What does a lone arginine on an exposed helix ask of the protein that comes to cover it: an opposite charge, a greasy surface, or something else? The arginine in question belongs to the addiction module toxin RelE from unclassified Xanthomonadales, the target here, and the binder facing it is a nanobody.

The target reads: MRRLNLSRSAEKSLRRVPQKPQKQLAEKLLQLSIDPRPADSIKLADSDYFRVRVADYRIVYAFSTTTVEVLLVDHRDQVYRRLPR

The starting nanobody reads: QVQLVESGGGSVQAGGSLRLSCVASGDNLDILGAGWFRQAPGKEREGVAALTSDGSIIYYADSVKGRFTVSLDNAKNTVYLQMNSLKPEDTALYYCAALIATPLPDGGRVIKDYWGQGTQVTVSA

A model of the two together, with the target as the first chain:
Amino acid sequence: MRRLNLSRSAEKSLRRVPQKPQKQLAEKLLQLSIDPRPADSIKLADSDYFRVRVADYRIVYAFSTTTVEVLLVDHRDQVYRRLPR
Amino acid sequence: QVQLVESGGGSVQAGGSLRLSCVASGDNLDILGAGWFRQAPGKEREGVAALTSDGSIIYYADSVKGRFTVSLDNAKNTVYLQMNSLKPEDTALYYCAALIATPLPDGGRVIKDYWGQGTQVTVSA
């Protein structure tokens, strides 16, 4: 089980998440501390970062033998409202 | 301000039992998940046990399965580690860690990981 280190940006993002998905995100973070490469993880191109999805959110992170470094927590629709078609 | 304080460490003979406690201090805390780590002299820190806030177990180290039980009392903001059938190789400094949500004055919540200072467990042959 690795230590979880949340960046300032990740902490701020989590703070704005409604309580139910916030709990789901926290549970996923704890699972990453045990296995940082779950089957649903994706390595981001040209980086040492990885991504997992939880509900409508994504967690971007890196890890070592001792830590999981949580860089970002983003909503899937993180920019303006969806444009109508 | 949130602090985690471990207690219950000490010296026991092999085959004995100890119960570690980890109390989170602060108002309106929401423990989202918690776990225990340990570090023996000359070894790397290792995870021991972890659970989510609903009491679901997410981890036990193979070396402690069947002997250790992790639990959470949300009413007391306390995480426990019941250690039975202790062995000399369980000798280590035991750390509590938790992911905790706290309310902010503006109605939001902050989520951070917190760590205790550790409590020593020594098991003699």

Numbers run sequentially along each chain as shown, not by an antibody scheme. The structures are computed, and so are the verdicts: they reflect predicted interface quality, with no experiment behind them.

The arginine is R15. One helical turn before it lies E11, and beyond it come Q19 and Q22, then a stretch from K23 to I34 that mixes charged and greasy side chains. The start of the chain, M1 to L6, forms another edge of the site. In the starting model the binder's CDR3 covers R15 and the glutamines, while CDR2 lies over E27, L30 and I34.

Binder residue V110, in CDR3, sits near R15 without really engaging it. What happens with V110D? The predicted effect is positive, and large, so this candidate becomes the parent sequence. Where valine makes only glancing contact, D110 forms a salt bridge with R15. Opposite charges plausibly account for much of the gain, though S56 also picks up a hydrogen bond to the target's E27.

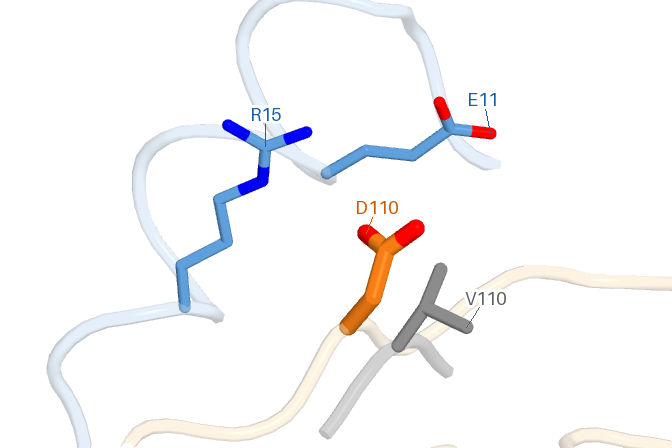
V110D, with the old side chain in gray, the new one in orange and the target's E11 and R15 in blue. Only one of the repeated predictions is pictured each time, with dashes for its possible hydrogen bonds; the text counts only contacts that most of the models share.

Next door in CDR3, R109 lies against the target's Q19 and Q22 and hydrogen-bonds to Q22. Can a shorter polar residue, R109N, do the same job? Predicted binding is greatly reduced, and the parent sequence stays. N109 only grazes R15 and Q22, the modelled pose shifts, and the binder's F37 loses R2 and R3. The likely reason is reach: asparagine is too short to cover the glutamines.

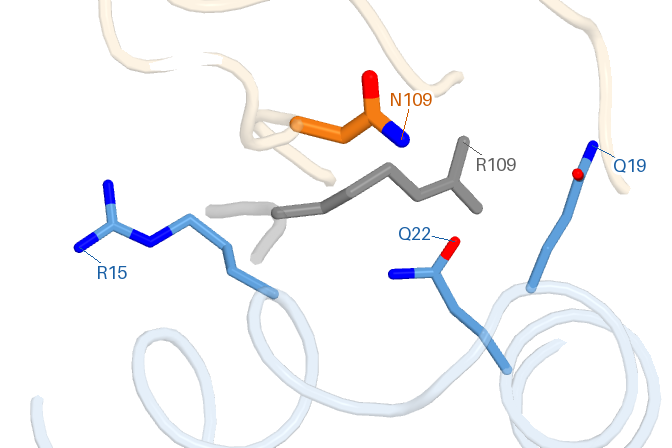
R109N beside the target's R15, Q19 and Q22.

If an acid suits R15 at position 110, does another one suit it at 104, also in CDR3? The candidate is L104E. Predicted binding is reduced, and the mutation is dropped. L104 rests its greasy side chain on R15; E104 hardly meets it, and no salt bridge appears in the shifted pose. Perhaps the lost packing simply goes unrepaid.

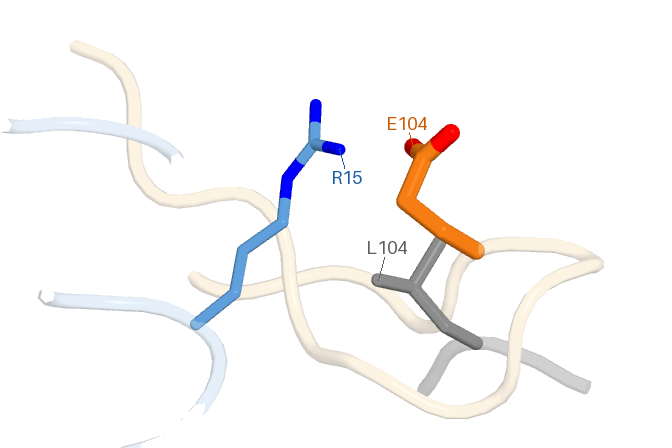
L104E near the target's R15, with the old binder laid onto the new pose.

Now to CDR2, where I57 nestles against the target's E27, L30 and Q31. Would a larger greasy side chain, I57F, hold them better? The predicted effect is negative, so the parent sequence is kept. F57 still covers L30 and Q31 but loses E27, and in CDR3 K112 loses its contact with E11. The ring may be too bulky for this spot.

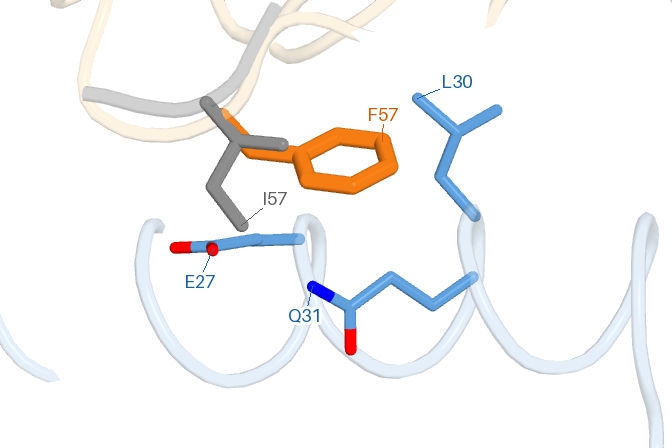
I57F with the target's E27, L30 and Q31, the old binder laid onto the new pose.

Back at position 109, is it the positive charge that counts? R109K keeps the charge and changes the rest. Predicted binding is reduced, though less severely than with asparagine, and arginine remains. K109 gives up both the packing on Q19 and Q22 and the hydrogen bond to Q22, and only brushes R15 and Q22. Charge alone, it seems, does not replace those contacts.

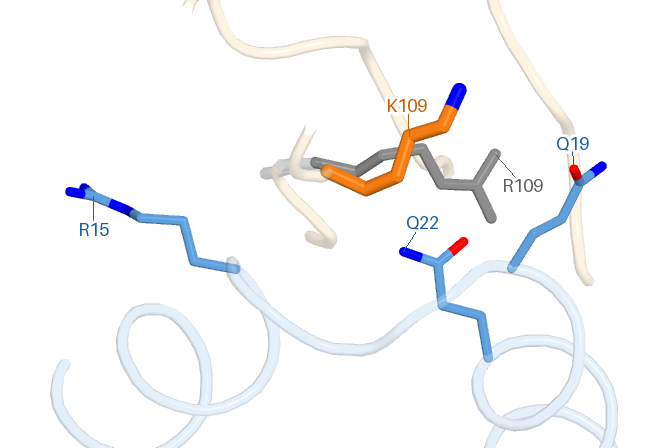
R109K beside the target's R15, Q19 and Q22.

In CDR2, Y59 sits against the target's M1 and I34. How much does its ring matter, if Y59S takes it away? Predicted binding is reduced by a wide margin, and the tyrosine stays. S59 still touches I34 but loses M1, while neighbours S56 and I57 lose their contacts with E27. A small polar side chain probably leaves too much greasy surface uncovered.

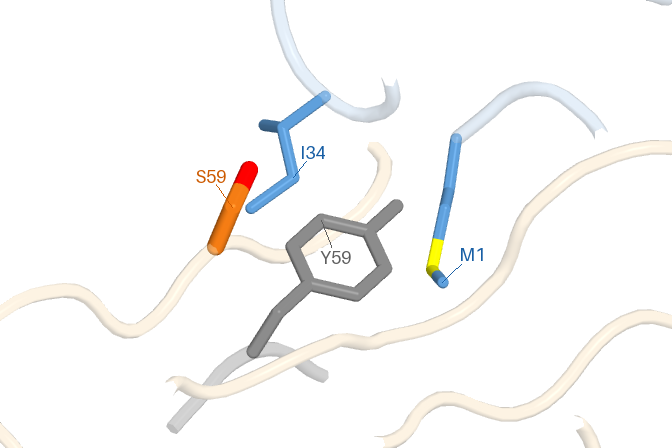
Y59S beside the target's M1 and I34.

Could length make up for the missing ring? Y59K offers a long, charged chain in the same place. Again the predicted effect is strongly negative, and the parent sequence is unchanged. K59 makes only faint contact with I34 and none with M1, and F37 loses R2 and R3. A positive charge has no obvious partner beside methionine and isoleucine.

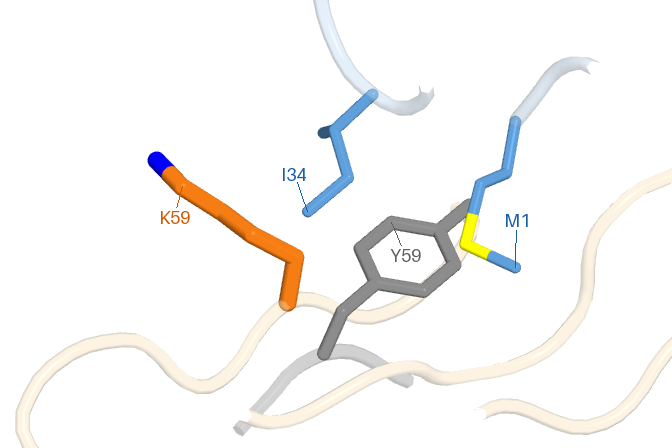
Y59K beside the target's M1 and I34.

Position 57 faces both L30, which is greasy, and Q31, which is polar. Does I57N gain by favouring the polar side? Predicted binding is reduced, and isoleucine is retained. N57 does form a hydrogen bond to Q31, but it gives up the packing on E27 and L30, and D113 in CDR3 loses N5 and L6. One new polar contact seems a poor exchange for that greasy cover.

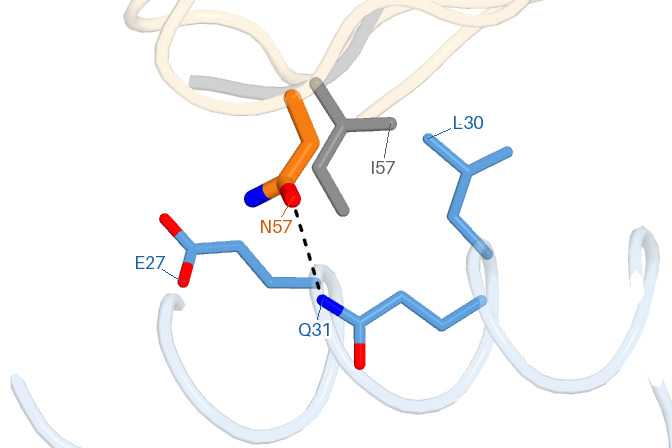
I57N with the target's E27, L30 and Q31.

K112, in CDR3, lies against the target's E11. What if its charge is reversed, with K112E? Predicted binding drops sharply, and the candidate is set aside. E112 now sits close to E11, acid against acid, and in the shifted pose D110 ends up near E11 as well. Repulsion between like charges is the plausible cause.

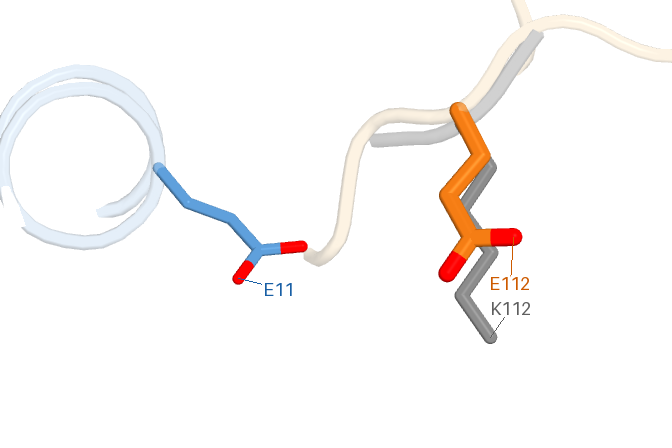
K112E near the target's E11, with the old binder laid onto the new pose.

S56, in CDR2, hydrogen-bonds to the target's E27. What is that one small hydroxyl worth, if S56A removes it? Predicted binding is much reduced, and serine stays. A56 has no steady contact with the target, the pose shifts, and F37 loses R2 and R3. The missing hydrogen bond may contribute, but it hardly seems enough to explain so large a drop.

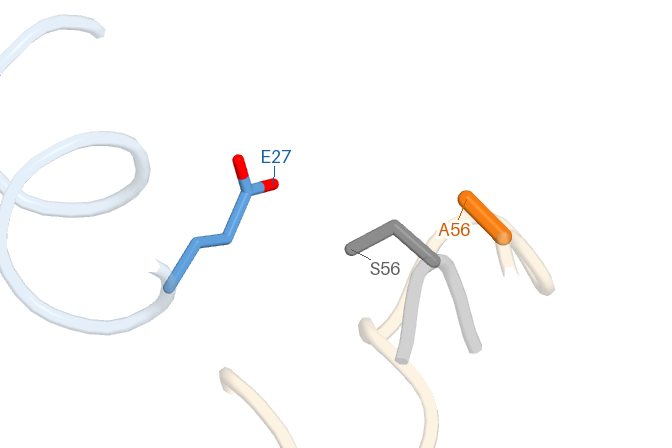
S56A near the target's E27.

Does the parent sequence really depend on D110? D110G strips that side chain away. The predicted effect is negative, so the aspartate is kept. G110 loses the salt bridge and barely meets R15, while S56 and I57 let go of E27. With no side chain, glycine has nothing to offer the arginine, which fits the gain first seen with aspartate.

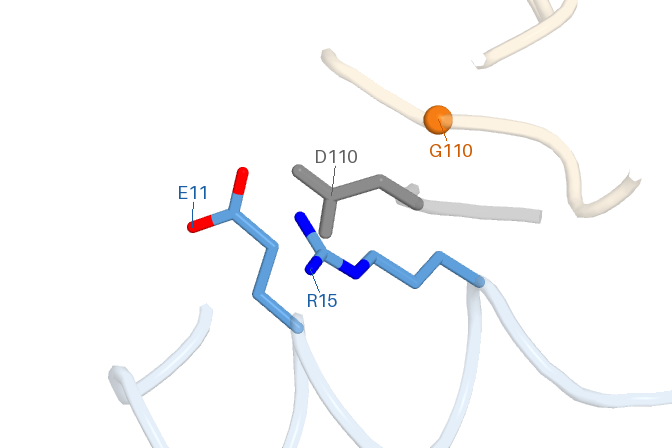
D110G beside the target's E11 and R15.

G33, in CDR1, makes no steady contact with the target. Is there room for something larger, such as G33H? Predicted binding is improved, and this candidate becomes the new parent sequence. H33 packs against A26 and L30 on the target, and D54 in CDR2 gains a salt bridge with K23. A ring where there was no side chain probably covers more of the helix.

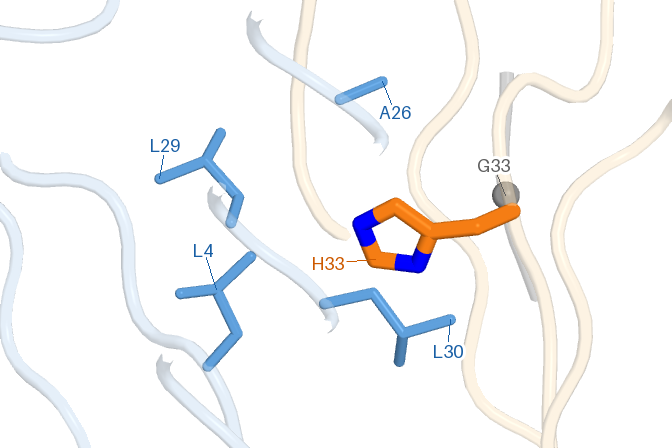
G33H with the target's L4, A26, L29 and L30.

I111, in CDR3, is tucked against the target's L14 and Q22. What does it cost to trim it by one carbon, as I111V does? Predicted binding is far lower, and isoleucine stays. The model settles on no trustworthy placement for this candidate, so there are no new contacts to compare. So small a change does not obviously explain so large a loss.

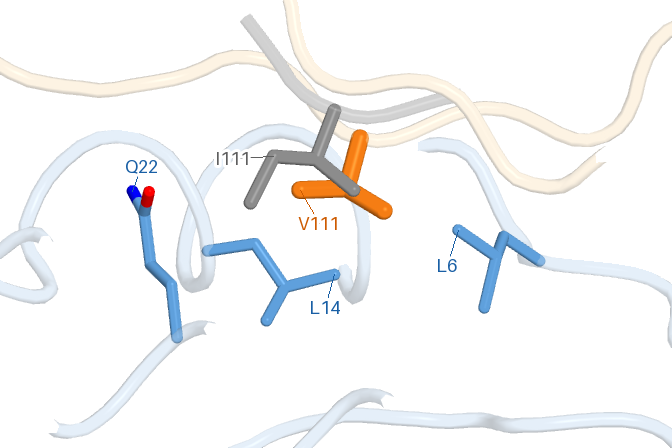
I111V with the target's L6, L14 and Q22, the variant laid onto the earlier design's pose.

D110 has a salt bridge with R15. Would anyone trade it for a large aromatic ring, D110W? The predicted effect is positive, and the tryptophan is carried forward in a new parent sequence. W110 gives up the salt bridge but spreads over E11, K12 and R15. Meanwhile D106 forms its own salt bridge with R15, and K112 forms one with E11. Broad aromatic cover may therefore be gained without leaving the arginine's charge unanswered.

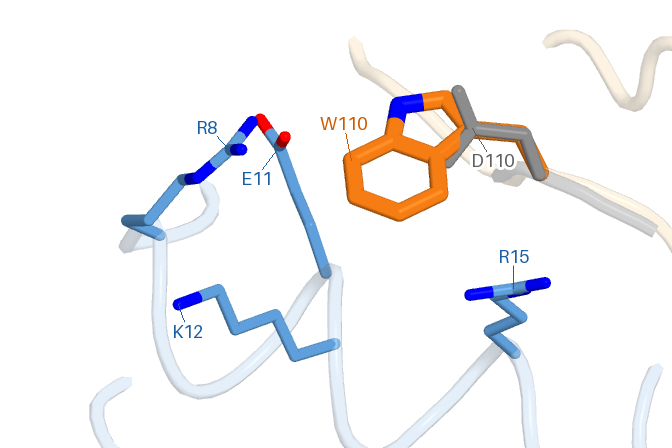
D110W with the target's R8, E11, K12 and R15.

I58, in CDR2, has no steady contact with the target in this parent sequence. Does I58M find one? It does not, and predicted binding is unchanged, so the parent sequence stands. M58 is equally idle, and the one recorded difference is that H33 loses A26. Swapping one greasy side chain for another, away from the target, gives little reason for a change.

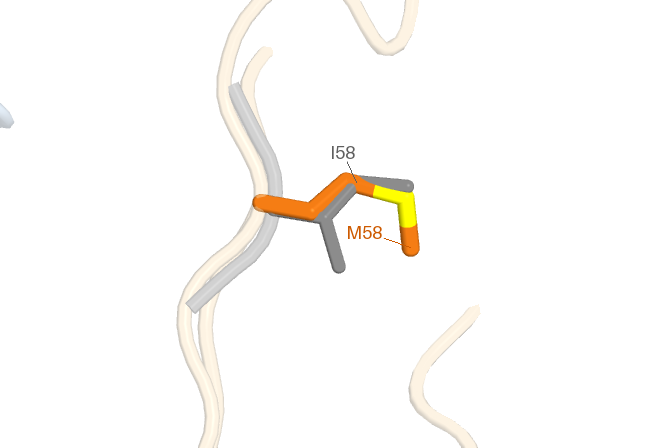
I58M, where no target residue is close enough to be drawn.

D113, in CDR3, touches the target's N5 and L6 and hydrogen-bonds to the backbone of L6, yet sits uncomfortably near the acid E11. Is D113Y a fair exchange? Predicted binding comes out level, and the mutation is not adopted. Y113 packs on L4 instead, while K112 loses its salt bridge with E11. Losing the hydrogen bond may be offset by removing an acid from beside E11.

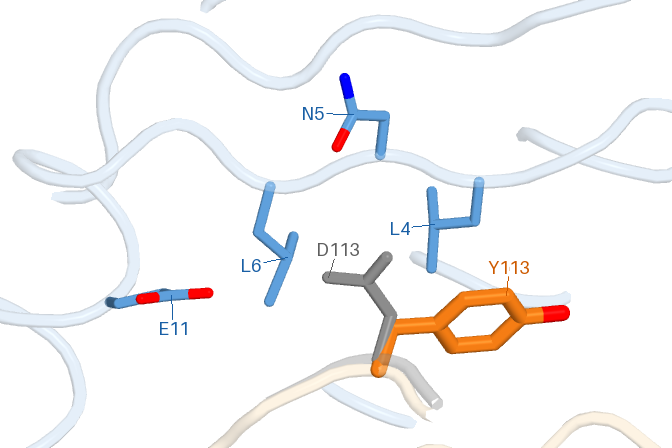
D113Y with the target's L4, N5, L6 and E11.

S56 now only skims the target's E27. Surely an opposite charge would help, as in S56R? Predicted binding is reduced, and serine remains. Yet R56 does form the salt bridge with E27, and R45 in the framework gains a hydrogen bond to the backbone of T66. The contacts do not explain this result; a salt bridge is no guarantee of a better prediction.

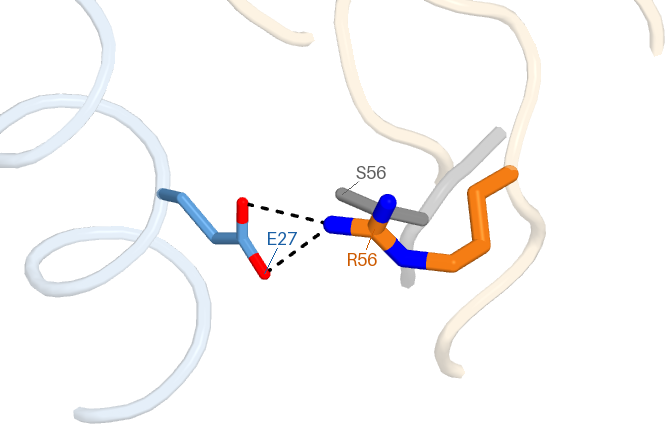
S56R near the target's E27.

What of I111V again, now that tryptophan occupies position 110? This time predicted binding is unchanged, and the parent sequence holds. V111 keeps the packing on L14 and Q22. Only position 110 differs between the two backgrounds, so W110 may make the trimmed side chain easier to tolerate, though the contacts do not show how.

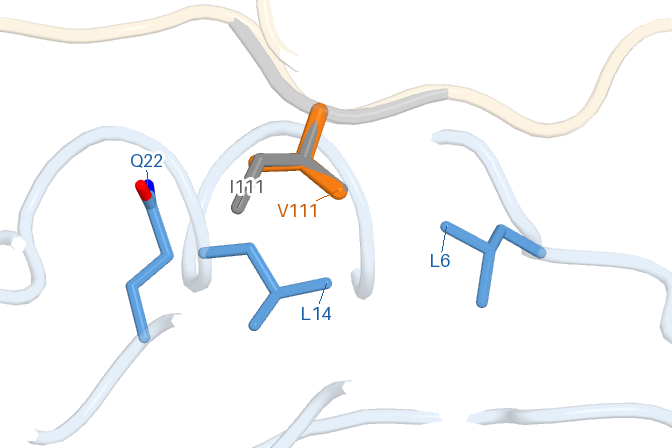
I111V with the target's L6, L14 and Q22.

Asparagine and lysine both fall short at position 109. Does an aromatic ring, R109F, fare any differently? It draws level: predicted binding is unchanged, and arginine is retained. F109 loses the side chain's hydrogen bond to Q22 but packs on both Q19 and Q22, and its backbone hydrogen-bonds with the backbone of R15. The ring's bulk plausibly stands in for arginine's polar contact.

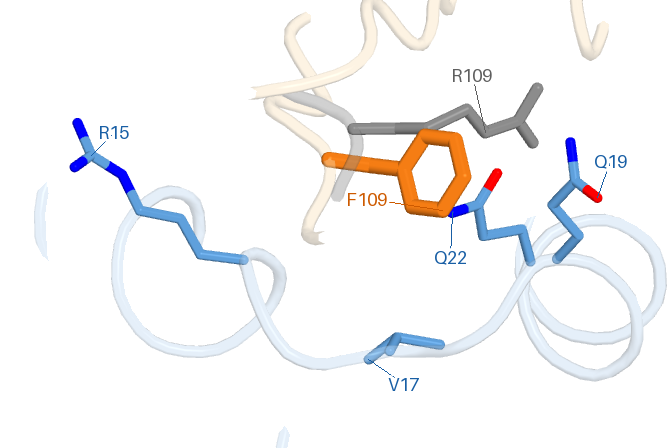
R109F with the target's R15, V17, Q19 and Q22.

Which design, then, stands as the overall best? It is the starting nanobody with H33 and W110, predicted to be far better than where it began: QVQLVESGGGSVQAGGSLRLSCVASGDNLDILHAGWFRQAPGKEREGVAALTSDGSIIYYADSVKGRFTVSLDNAKNTVYLQMNSLKPEDTALYYCAALIATPLPDGGRWIKDYWGQGTQVTVSA

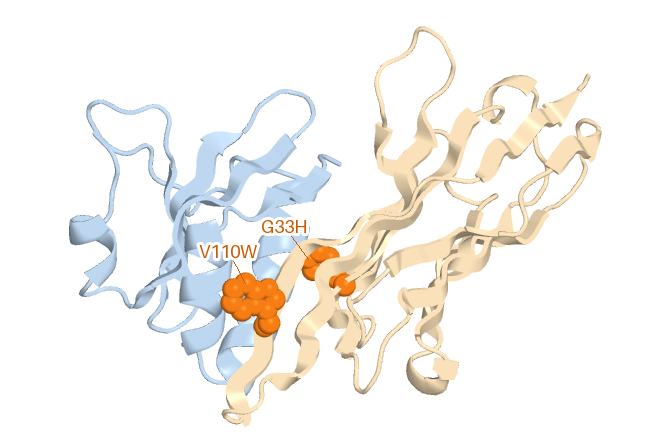
The whole final complex, with the target in pale blue, the binder in pale orange and the side chains that differ from the start as orange spheres.

So what does this target want from a binder? Around R15 and E11, the predictions favor a broad aromatic at 110, with aspartate second to it and valine or glycine weaker; the tryptophan's gain comes along with new salt bridges from D106 and K112. They favor a greasy residue at 104 and a positive one at 112, and warn against an acid at either. Over Q19 and Q22, position 109 needs a side chain that truly covers them: arginine or phenylalanine, not asparagine or lysine. At 111, isoleucine is the safer choice, since valine holds up only beside W110.

Along the helix from K23 to I34, the predictions favor histidine over glycine at 33, isoleucine at 57 rather than phenylalanine or asparagine, and tyrosine at 59 rather than serine or lysine. Serine at 56 outranks both alanine and arginine, for reasons the contacts leave unclear. Positions 58 and 113 tolerate the one change tried at each. Above all, avoid giving up good packing for a lone polar contact, and avoid placing an acid against E11.